# An antibody Fv against the strands of a DUF6894 protein

The binder covered a surface of β-strands and adjoining loops on a DUF6894 domain-containing protein from Alphaproteobacteria. Hydrophobic side chains there lay among several glutamates and a lysine. All structures and outcomes described here were predicted by computation, and none was measured.

Target sequence: MPKYFIDVAEGTHFIEDEVGTILPDRESGRQVALQSLSDMIKEDLPTGENQTFIATVRDEQGEESYCAKITLSARSSTPLA

Starting Fv: VH: EVQLQQSGPELVKPGASVKMSCKASGYTFDFFNIHWVKQKPGQGLEWIGYIDPDDGETKYNEKFKGKATLTSDKSSSTAYMELSSLTSEDSAVYYCAREFLYQYWGQGTLVTVSA VL: DIVMTQSPATLSVTPGDRVSLSCRASQSISDYLHWYRQKSHESPRLLIKYATSLSSGIPSRFSGSGSGSDFTLSINSVEPEDVGVYYCQNSPNGLTTFGSGTKLEIK

Residues are numbered sequentially along each chain, not by an antibody scheme.

At the start, VH Phe100 in CDR-H3 rested on target Ala9, Thr12, Phe14 and Ile54, while VH Phe31 and Phe32 in CDR-H1 covered the area around target Cys67. Salt bridges joined VH Asp54 to target Lys69, VH Arg98 to target Glu64, and VL Lys49 to target Glu16 and Glu18. Each step mutated the incumbent, the best design so far, and only improvements were carried forward.

## Step 1: VH F100Y + VL N93K

In the VH F100Y + VL N93K variant, the predicted hold on the target was weaker. Tyrosine added a hydroxyl to a ring in largely nonpolar surroundings, which may have been costly. VL Asn93 had only grazed target Thr12. The variant could not be placed reliably, leaving its contacts unknown.

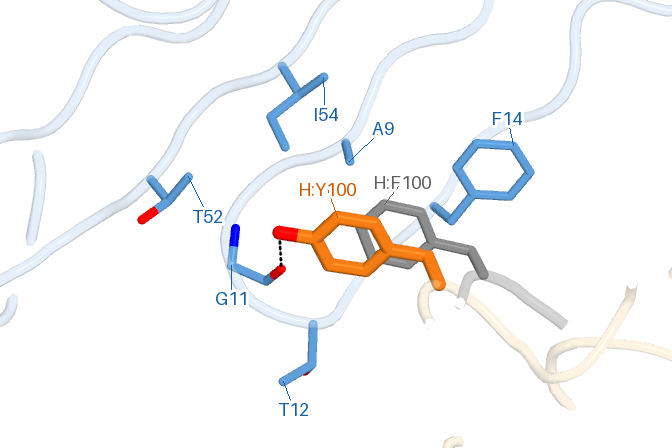
VH F100Y near target Ala9, Thr12, Phe14 and Ile54, with the old side chain gray, the new one orange and target residues blue. In every panel, a dashed line is a polar contact in that particular model; a bond that most other predictions lack is treated as absent in the text.

## Step 2: VH F100L + VH L101W + VL G94S

With VH F100L + VH L101W + VL G94S, the binder was predicted to grip worse. Both VH residues had touched target Phe14, whereas VL Gly94 hardly reached target Thr12. Moving aromatic bulk along CDR-H3 may have spoiled the fit, but no dependable structure emerged to show it.

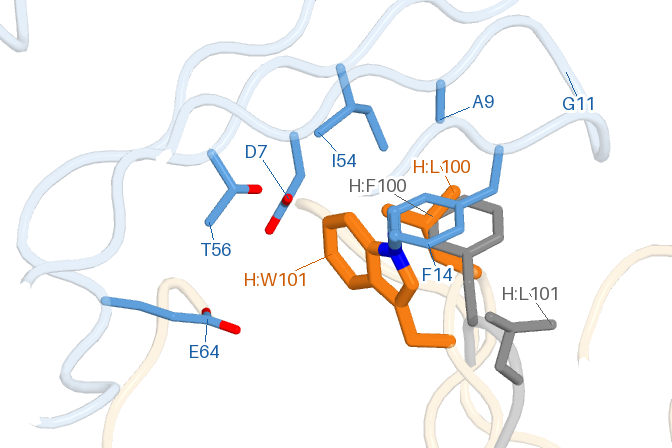
VH F100L + L101W near target Ala9, Phe14 and Ile54.

## Step 3: VH L101P + VH Y102K + VL Y50F

Once VH L101P + VH Y102K + VL Y50F were in the sequence, predicted affinity was higher, and this became the incumbent. VH Leu101 had leaned on target Phe14, but proline sat against the strand residues Asp7, Val8 and Thr56. VH Tyr102 had lacked a steady partner, while lysine formed a salt bridge with target Glu16 and lay against Arg58. In CDR-L2, VL Phe50 exchanged tyrosine's hydrogen bond to the target Phe14 backbone for packing on His13 and Phe14.

Elsewhere, VH Thr28 reached target Cys67, VH Phe32 reached target Thr56, and VL Leu46 met target Phe14. VH Phe100 left target Ala9 and Ile54, and VL Lys49 lost its bridge to target Glu18. A stiffer loop and a new charge pair plausibly helped, though no single mutation could be credited.

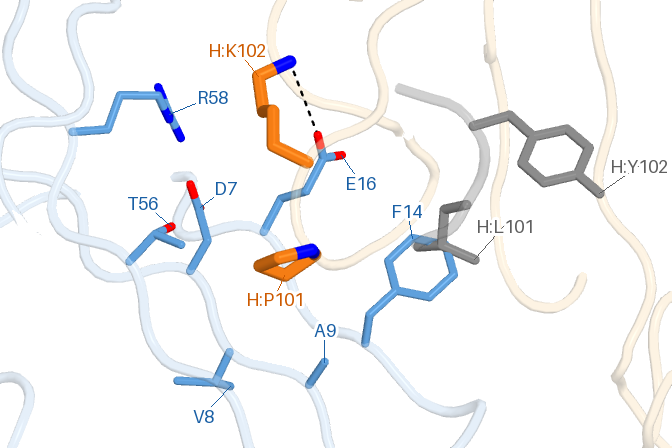
VH L101P + Y102K near target Asp7, Val8, Glu16, Thr56 and Arg58, with the old binder laid onto the new pose.

## Step 4: VH D30Q + VH K102Q + VL K49W

In the VH D30Q + VH K102Q + VL K49W variant, the modelled hold was far weaker. Both lysines had paired with target Glu16, while VH Asp30 only brushed target Lys69. No clear binding mode remained, perhaps because neither glutamine nor tryptophan could balance the glutamate's charge.

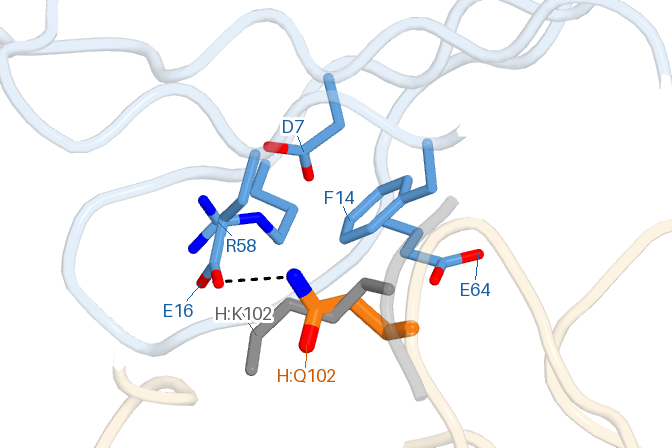
VH K102Q near target Glu16 and Arg58.

## Step 5: VH K102L + VL F50Y

With VH K102L + VL F50Y, the computed grip was much worse. Leucine could not keep the salt bridge to target Glu16, and tyrosine returned a hydroxyl to the ring lying on target His13 and Phe14. Either could have hurt, and the new geometry was uncertain.

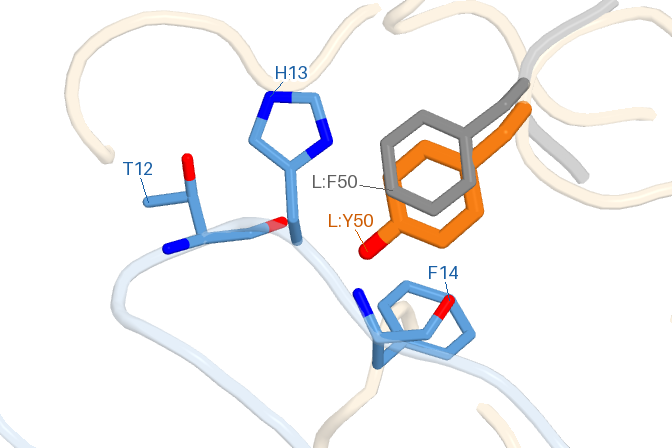
VL F50Y near target His13 and Phe14, with the variant laid onto the earlier design's pose.

## Step 6: VL F50V

Once VL F50V was in place, expected affinity was far lower. The complex was poorly defined, but this lone mutation showed that the position mattered. Valine was probably too short to replace an aromatic face against target His13 and Phe14.

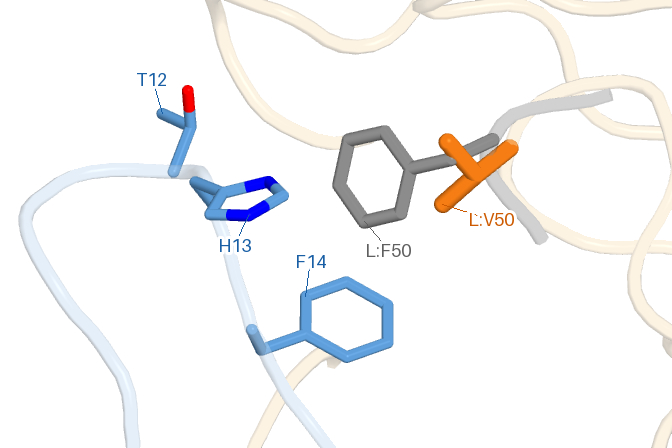
VL F50V near target Thr12, His13 and Phe14.

## Step 7: VH P101L + VL F50Y

In the VH P101L + VL F50Y variant, the predicted hold was much weaker. These reversions removed the proline from target Asp7, Val8 and Thr56 and restored the CDR-L2 hydroxyl. The binder found no settled position, so VH Lys102 apparently could not sustain the earlier gain alone.

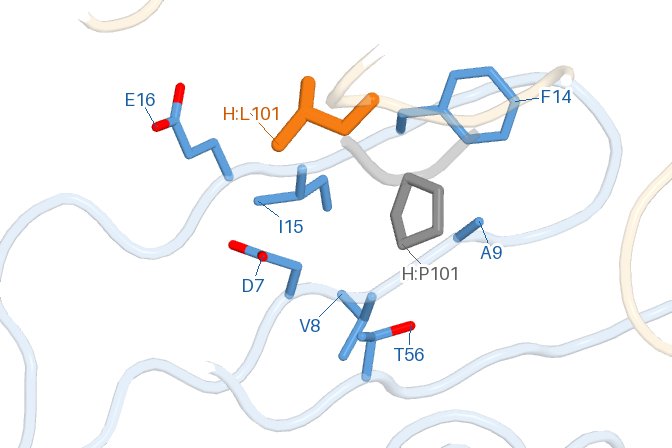
VH P101L near target Asp7, Val8 and Thr56.

## Step 8: VH F100S

With VH F100S, the binder was predicted to grip better and became the incumbent. Phenylalanine had contacted target Thr12 and Phe14. Serine kept only Phe14, but neighbouring VH Pro101 now reached target Ile54. Removing the ring may have let the loop settle closer to the strands.

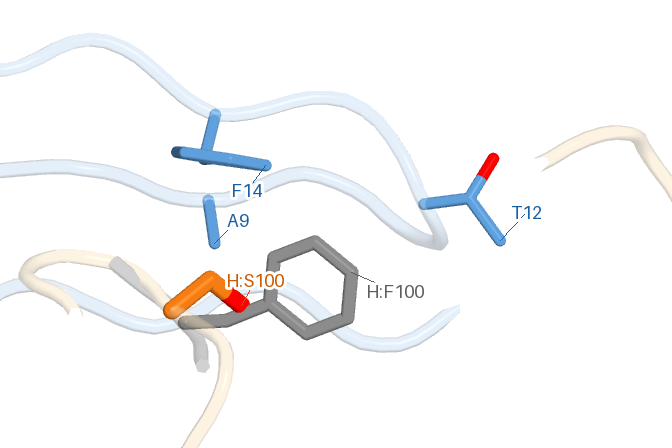
VH F100S near target Ala9, Thr12 and Phe14.

## Step 9: VH F32E + P101N

Once VH F32E + P101N were introduced, computed affinity was far lower. VH Phe32 had covered target Ile54, Thr56 and Cys67, and VH Pro101 had spanned target Asp7 to Ala9, Ile54 and Thr56. No trustworthy pose emerged. Burying a carboxylate and an amide on this largely nonpolar patch was probably unfavourable.

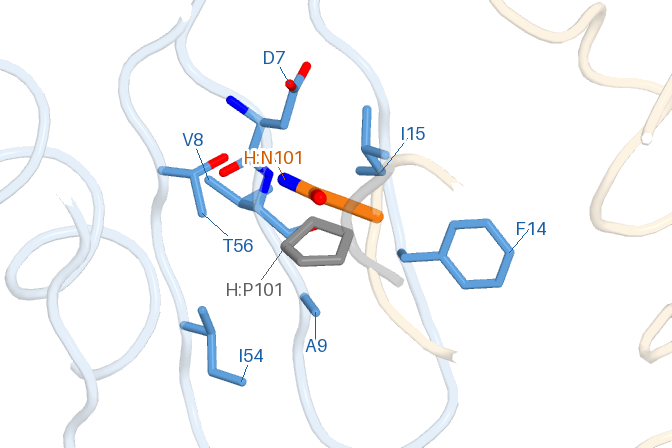
VH P101N near target Asp7, Val8, Ile54 and Thr56, with the variant laid onto the earlier design's pose.

## Step 10: VH F32W

In the VH F32W variant, the modelled hold was far weaker. Tryptophan preserved aromatic character, so its larger ring may simply not have fitted against target Ile54, Thr56 and Cys67. The structure was too uncertain to confirm a clash.

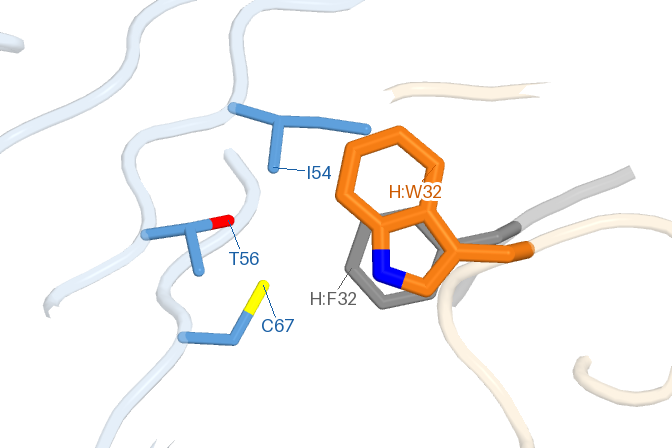
VH F32W near target Ile54, Thr56 and Cys67.

## Step 11: VH F31Y + VL P92I

With VH F31Y + VL P92I, the predicted grip was far worse. VH Phe31 had lain along target Cys67, Ala68 and Lys69, with a backbone hydrogen bond to the lysine. VL Pro92 only skimmed target Thr12, though it may have shaped CDR-L3. The variant had no reliable pose, and the old contacts did not explain so large a loss.

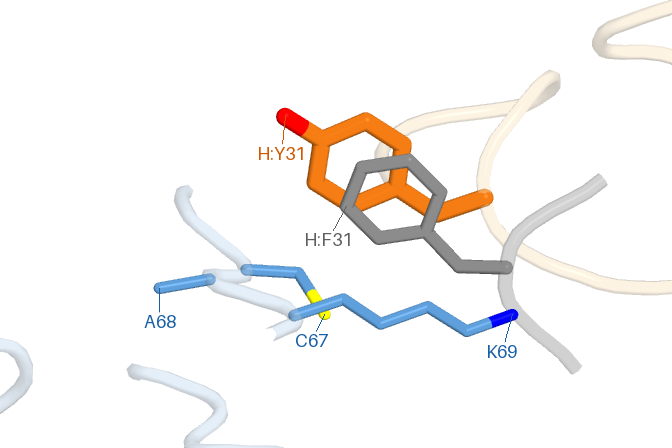
VH F31Y near target Cys67, Ala68 and Lys69.

## Step 12: VH P101M + VH Y104D + VL S56A

Once VH P101M + VH Y104D + VL S56A were present, expected affinity was much lower. Flexible methionine replaced the compact proline, and aspartate put a negative charge where tyrosine had hydrogen-bonded to target Glu64. Both were plausible costs. VL Ser56 had made a backbone hydrogen bond to target Glu16 that alanine might retain, but the new contacts were unresolved.

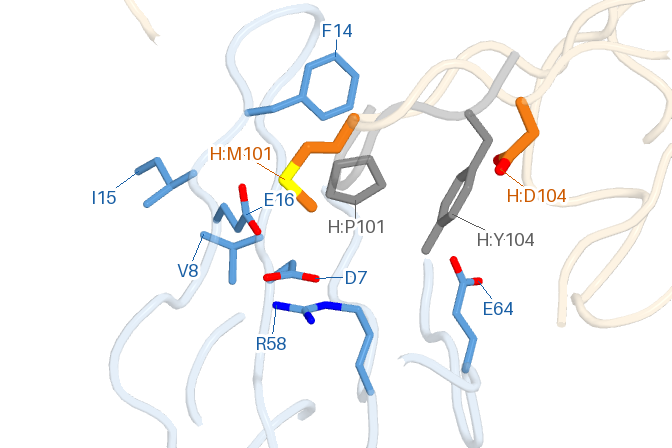
VH P101M + Y104D near target Asp7, Val8, Arg58 and Glu64.

## Step 13: VH F31M + R98W + S100A

In the VH F31M + R98W + S100A variant, the computed hold was far weaker. The mutations removed a ring from target Cys67 to Lys69, a salt bridge to target Glu64 and a hydroxyl near target Phe14. Trading the charge for a bulky indole was a likely cost, although no convincing complex remained to inspect.

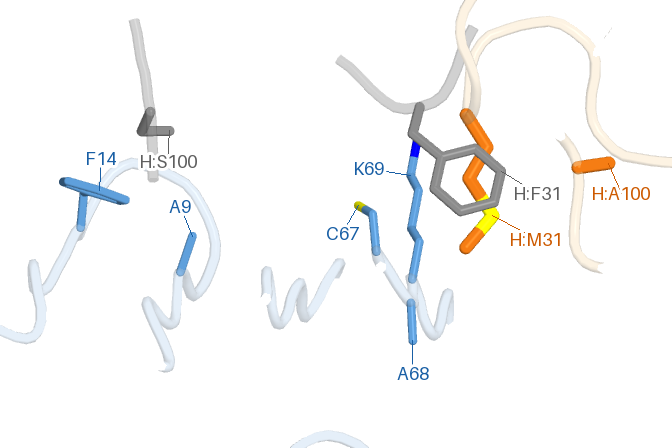
VH F31M + S100A near target Phe14, Cys67 and Lys69.

## Step 14: VH F32S + K102S

With VH F32S + K102S, the binder was expected to grip much worse. Its placement was uncertain. Serine presumably offered too little nonpolar surface for target Ile54 and Cys67 at the first position, and it lacked a charge for target Glu16 at the second.

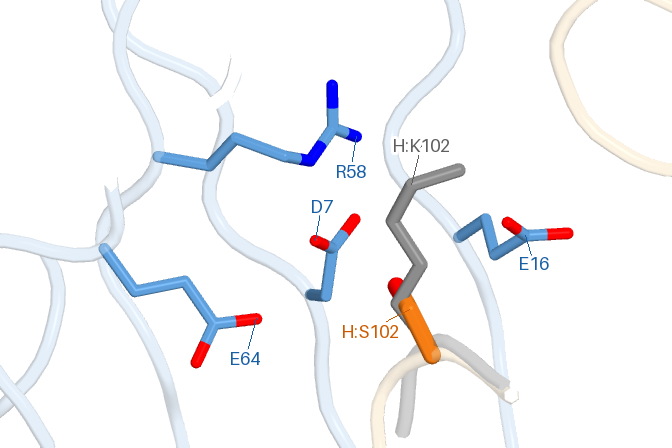
VH K102S near target Glu16 and Arg58, with the variant laid onto the earlier design's pose.

## Step 15: VH Y104L

Once VH Y104L was in the sequence, predicted affinity was far lower. Leucine could not reproduce tyrosine's hydrogen bond to target Glu64, and no firm pose was found. The ring may also have supported the base of CDR-H3, so the loss could not be assigned to that bond alone.

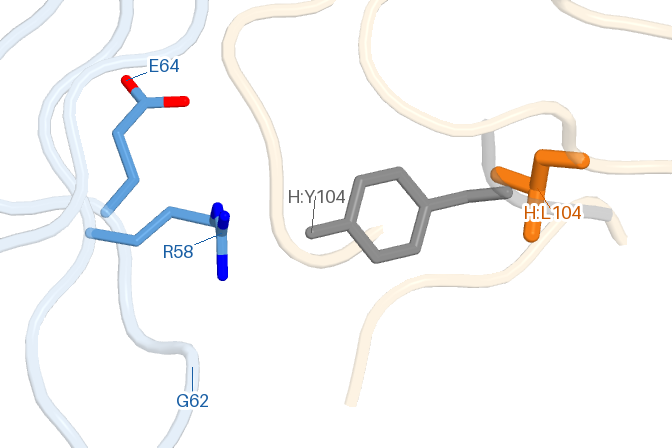
VH Y104L near target Arg58, Gly62 and Glu64.

## Step 16: VH E99W + VH P101I + VL N93H

In the VH E99W + VH P101I + VL N93H variant, the modelled hold was weaker. Isoleucine kept proline's contacts except target Thr56. VH Trp99 only grazed target Phe14, as glutamate had, and VL His93 lost a faint contact with target Thr12.

CDR-H1 also loosened: VH Thr28 left target Cys67, VH Phe31 lost its hydrogen bond to target Lys69, and VH Phe32 left target Thr56. Extra bulk in CDR-H3 may have displaced the neighbouring loop.

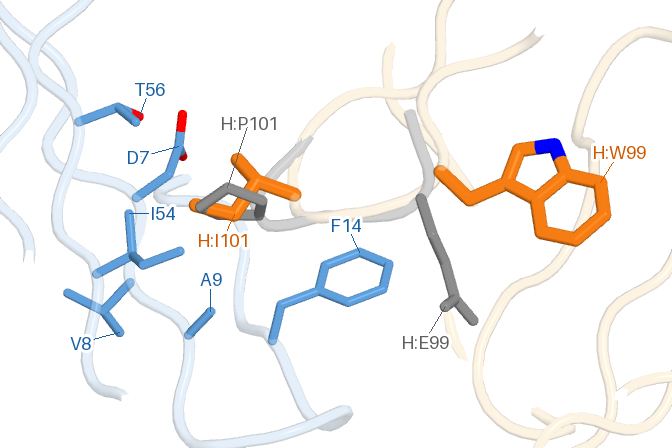
VH P101I + E99W near target Asp7, Phe14, Ile54 and Thr56.

## Step 17: VH E99F + VL K49E + VL F50Y

With VH E99F + VL K49E + VL F50Y, the computed grip was far worse. Reversing the charge of VL Lys49 probably turned attraction to target Glu16 into repulsion. The other mutations, both near target Phe14, may have contributed, but the bound arrangement could not be established.

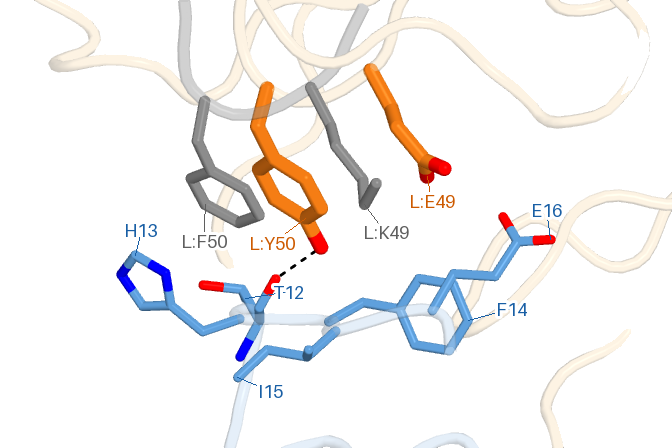
VL F50Y + K49E near target His13, Phe14 and Glu16.

## Step 18: VH F32I + VL S30E

Once VH F32I + VL S30E were in place, predicted affinity was higher, and both were kept. VH Ile32 retained target Cys67 but gave up Ile54 and Thr56. VL position 30, in CDR-L1, had no steady contact before or after.

New backbone-to-backbone hydrogen bonds linked VH Val2 to target Gly62 and VH Gly26 to target Glu64, which VH Tyr27 also touched. Meanwhile, VH Phe31 lost target Ala68 and its hydrogen bond to Lys69, and VH Tyr104 lost its bond to target Glu64. The smaller isoleucine may have let the backbones approach, though its effect was not isolated.

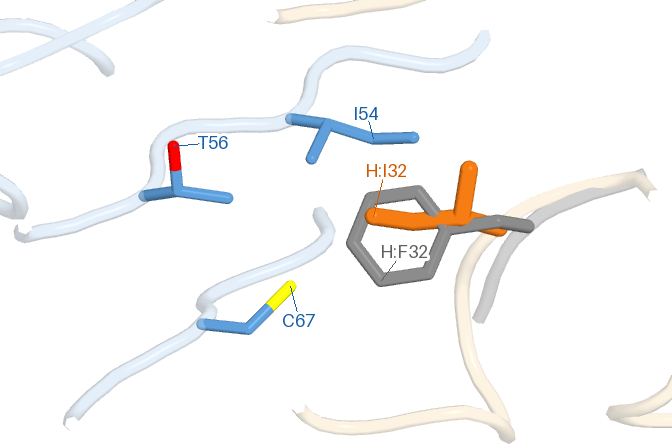
VH F32I near target Ile54, Thr56 and Cys67.

## VH F32I + F100S + L101P + Y102K with VL S30E + Y50F

The design from step 18 was the best overall, with a confidently modelled interface and far better predicted binding than the start.

Final Fv: VH: EVQLQQSGPELVKPGASVKMSCKASGYTFDFINIHWVKQKPGQGLEWIGYIDPDDGETKYNEKFKGKATLTSDKSSSTAYMELSSLTSEDSAVYYCARESPKQYWGQGTLVTVSA VL: DIVMTQSPATLSVTPGDRVSLSCRASQSIEDYLHWYRQKSHESPRLLIKFATSLSSGIPSRFSGSGSGSDFTLSINSVEPEDVGVYYCQNSPNGLTTFGSGTKLEIK

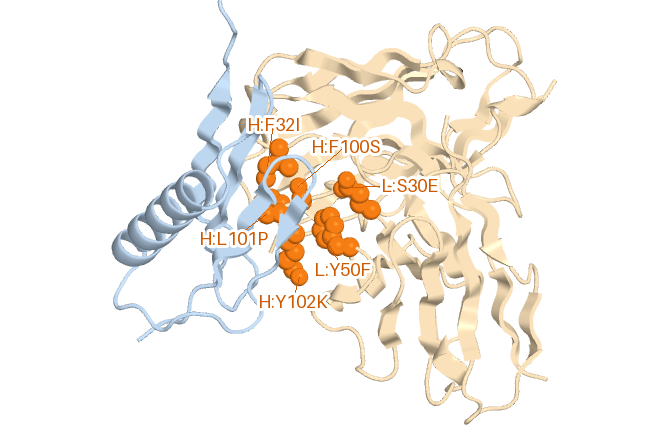
The whole final complex, with the target pale blue, the binder pale orange and side chains that differ from the start as orange spheres.

## What this target wants from a binder

At the centre, the predictions favoured proline at VH 101 against target Asp7 to Ala9, Ile54 and Thr56, with a small serine beside it at VH 100. They favoured phenylalanine at VL 50 for target His13 and Phe14. Target Cys67 was best covered by VH Phe31 and a moderately sized hydrophobic residue at VH 32.

Around this core, the favoured design matched charges: VH Lys102 and VL Lys49 with target Glu16, VH Arg98 with target Glu64, and VH Asp52 and Asp54 with target Lys69. It also retained VH Tyr104, even without that residue's hydrogen bond.

The clearest mutations to avoid were VL F50V, VH F32W and VH Y104L, each of which sharply lowered predicted affinity on its own. Replacing VH Pro101, removing the positive partners of target Glu16 or Glu64, making VH 32 polar and restoring VL Tyr50 were also disfavoured, though these were tested only alongside other mutations.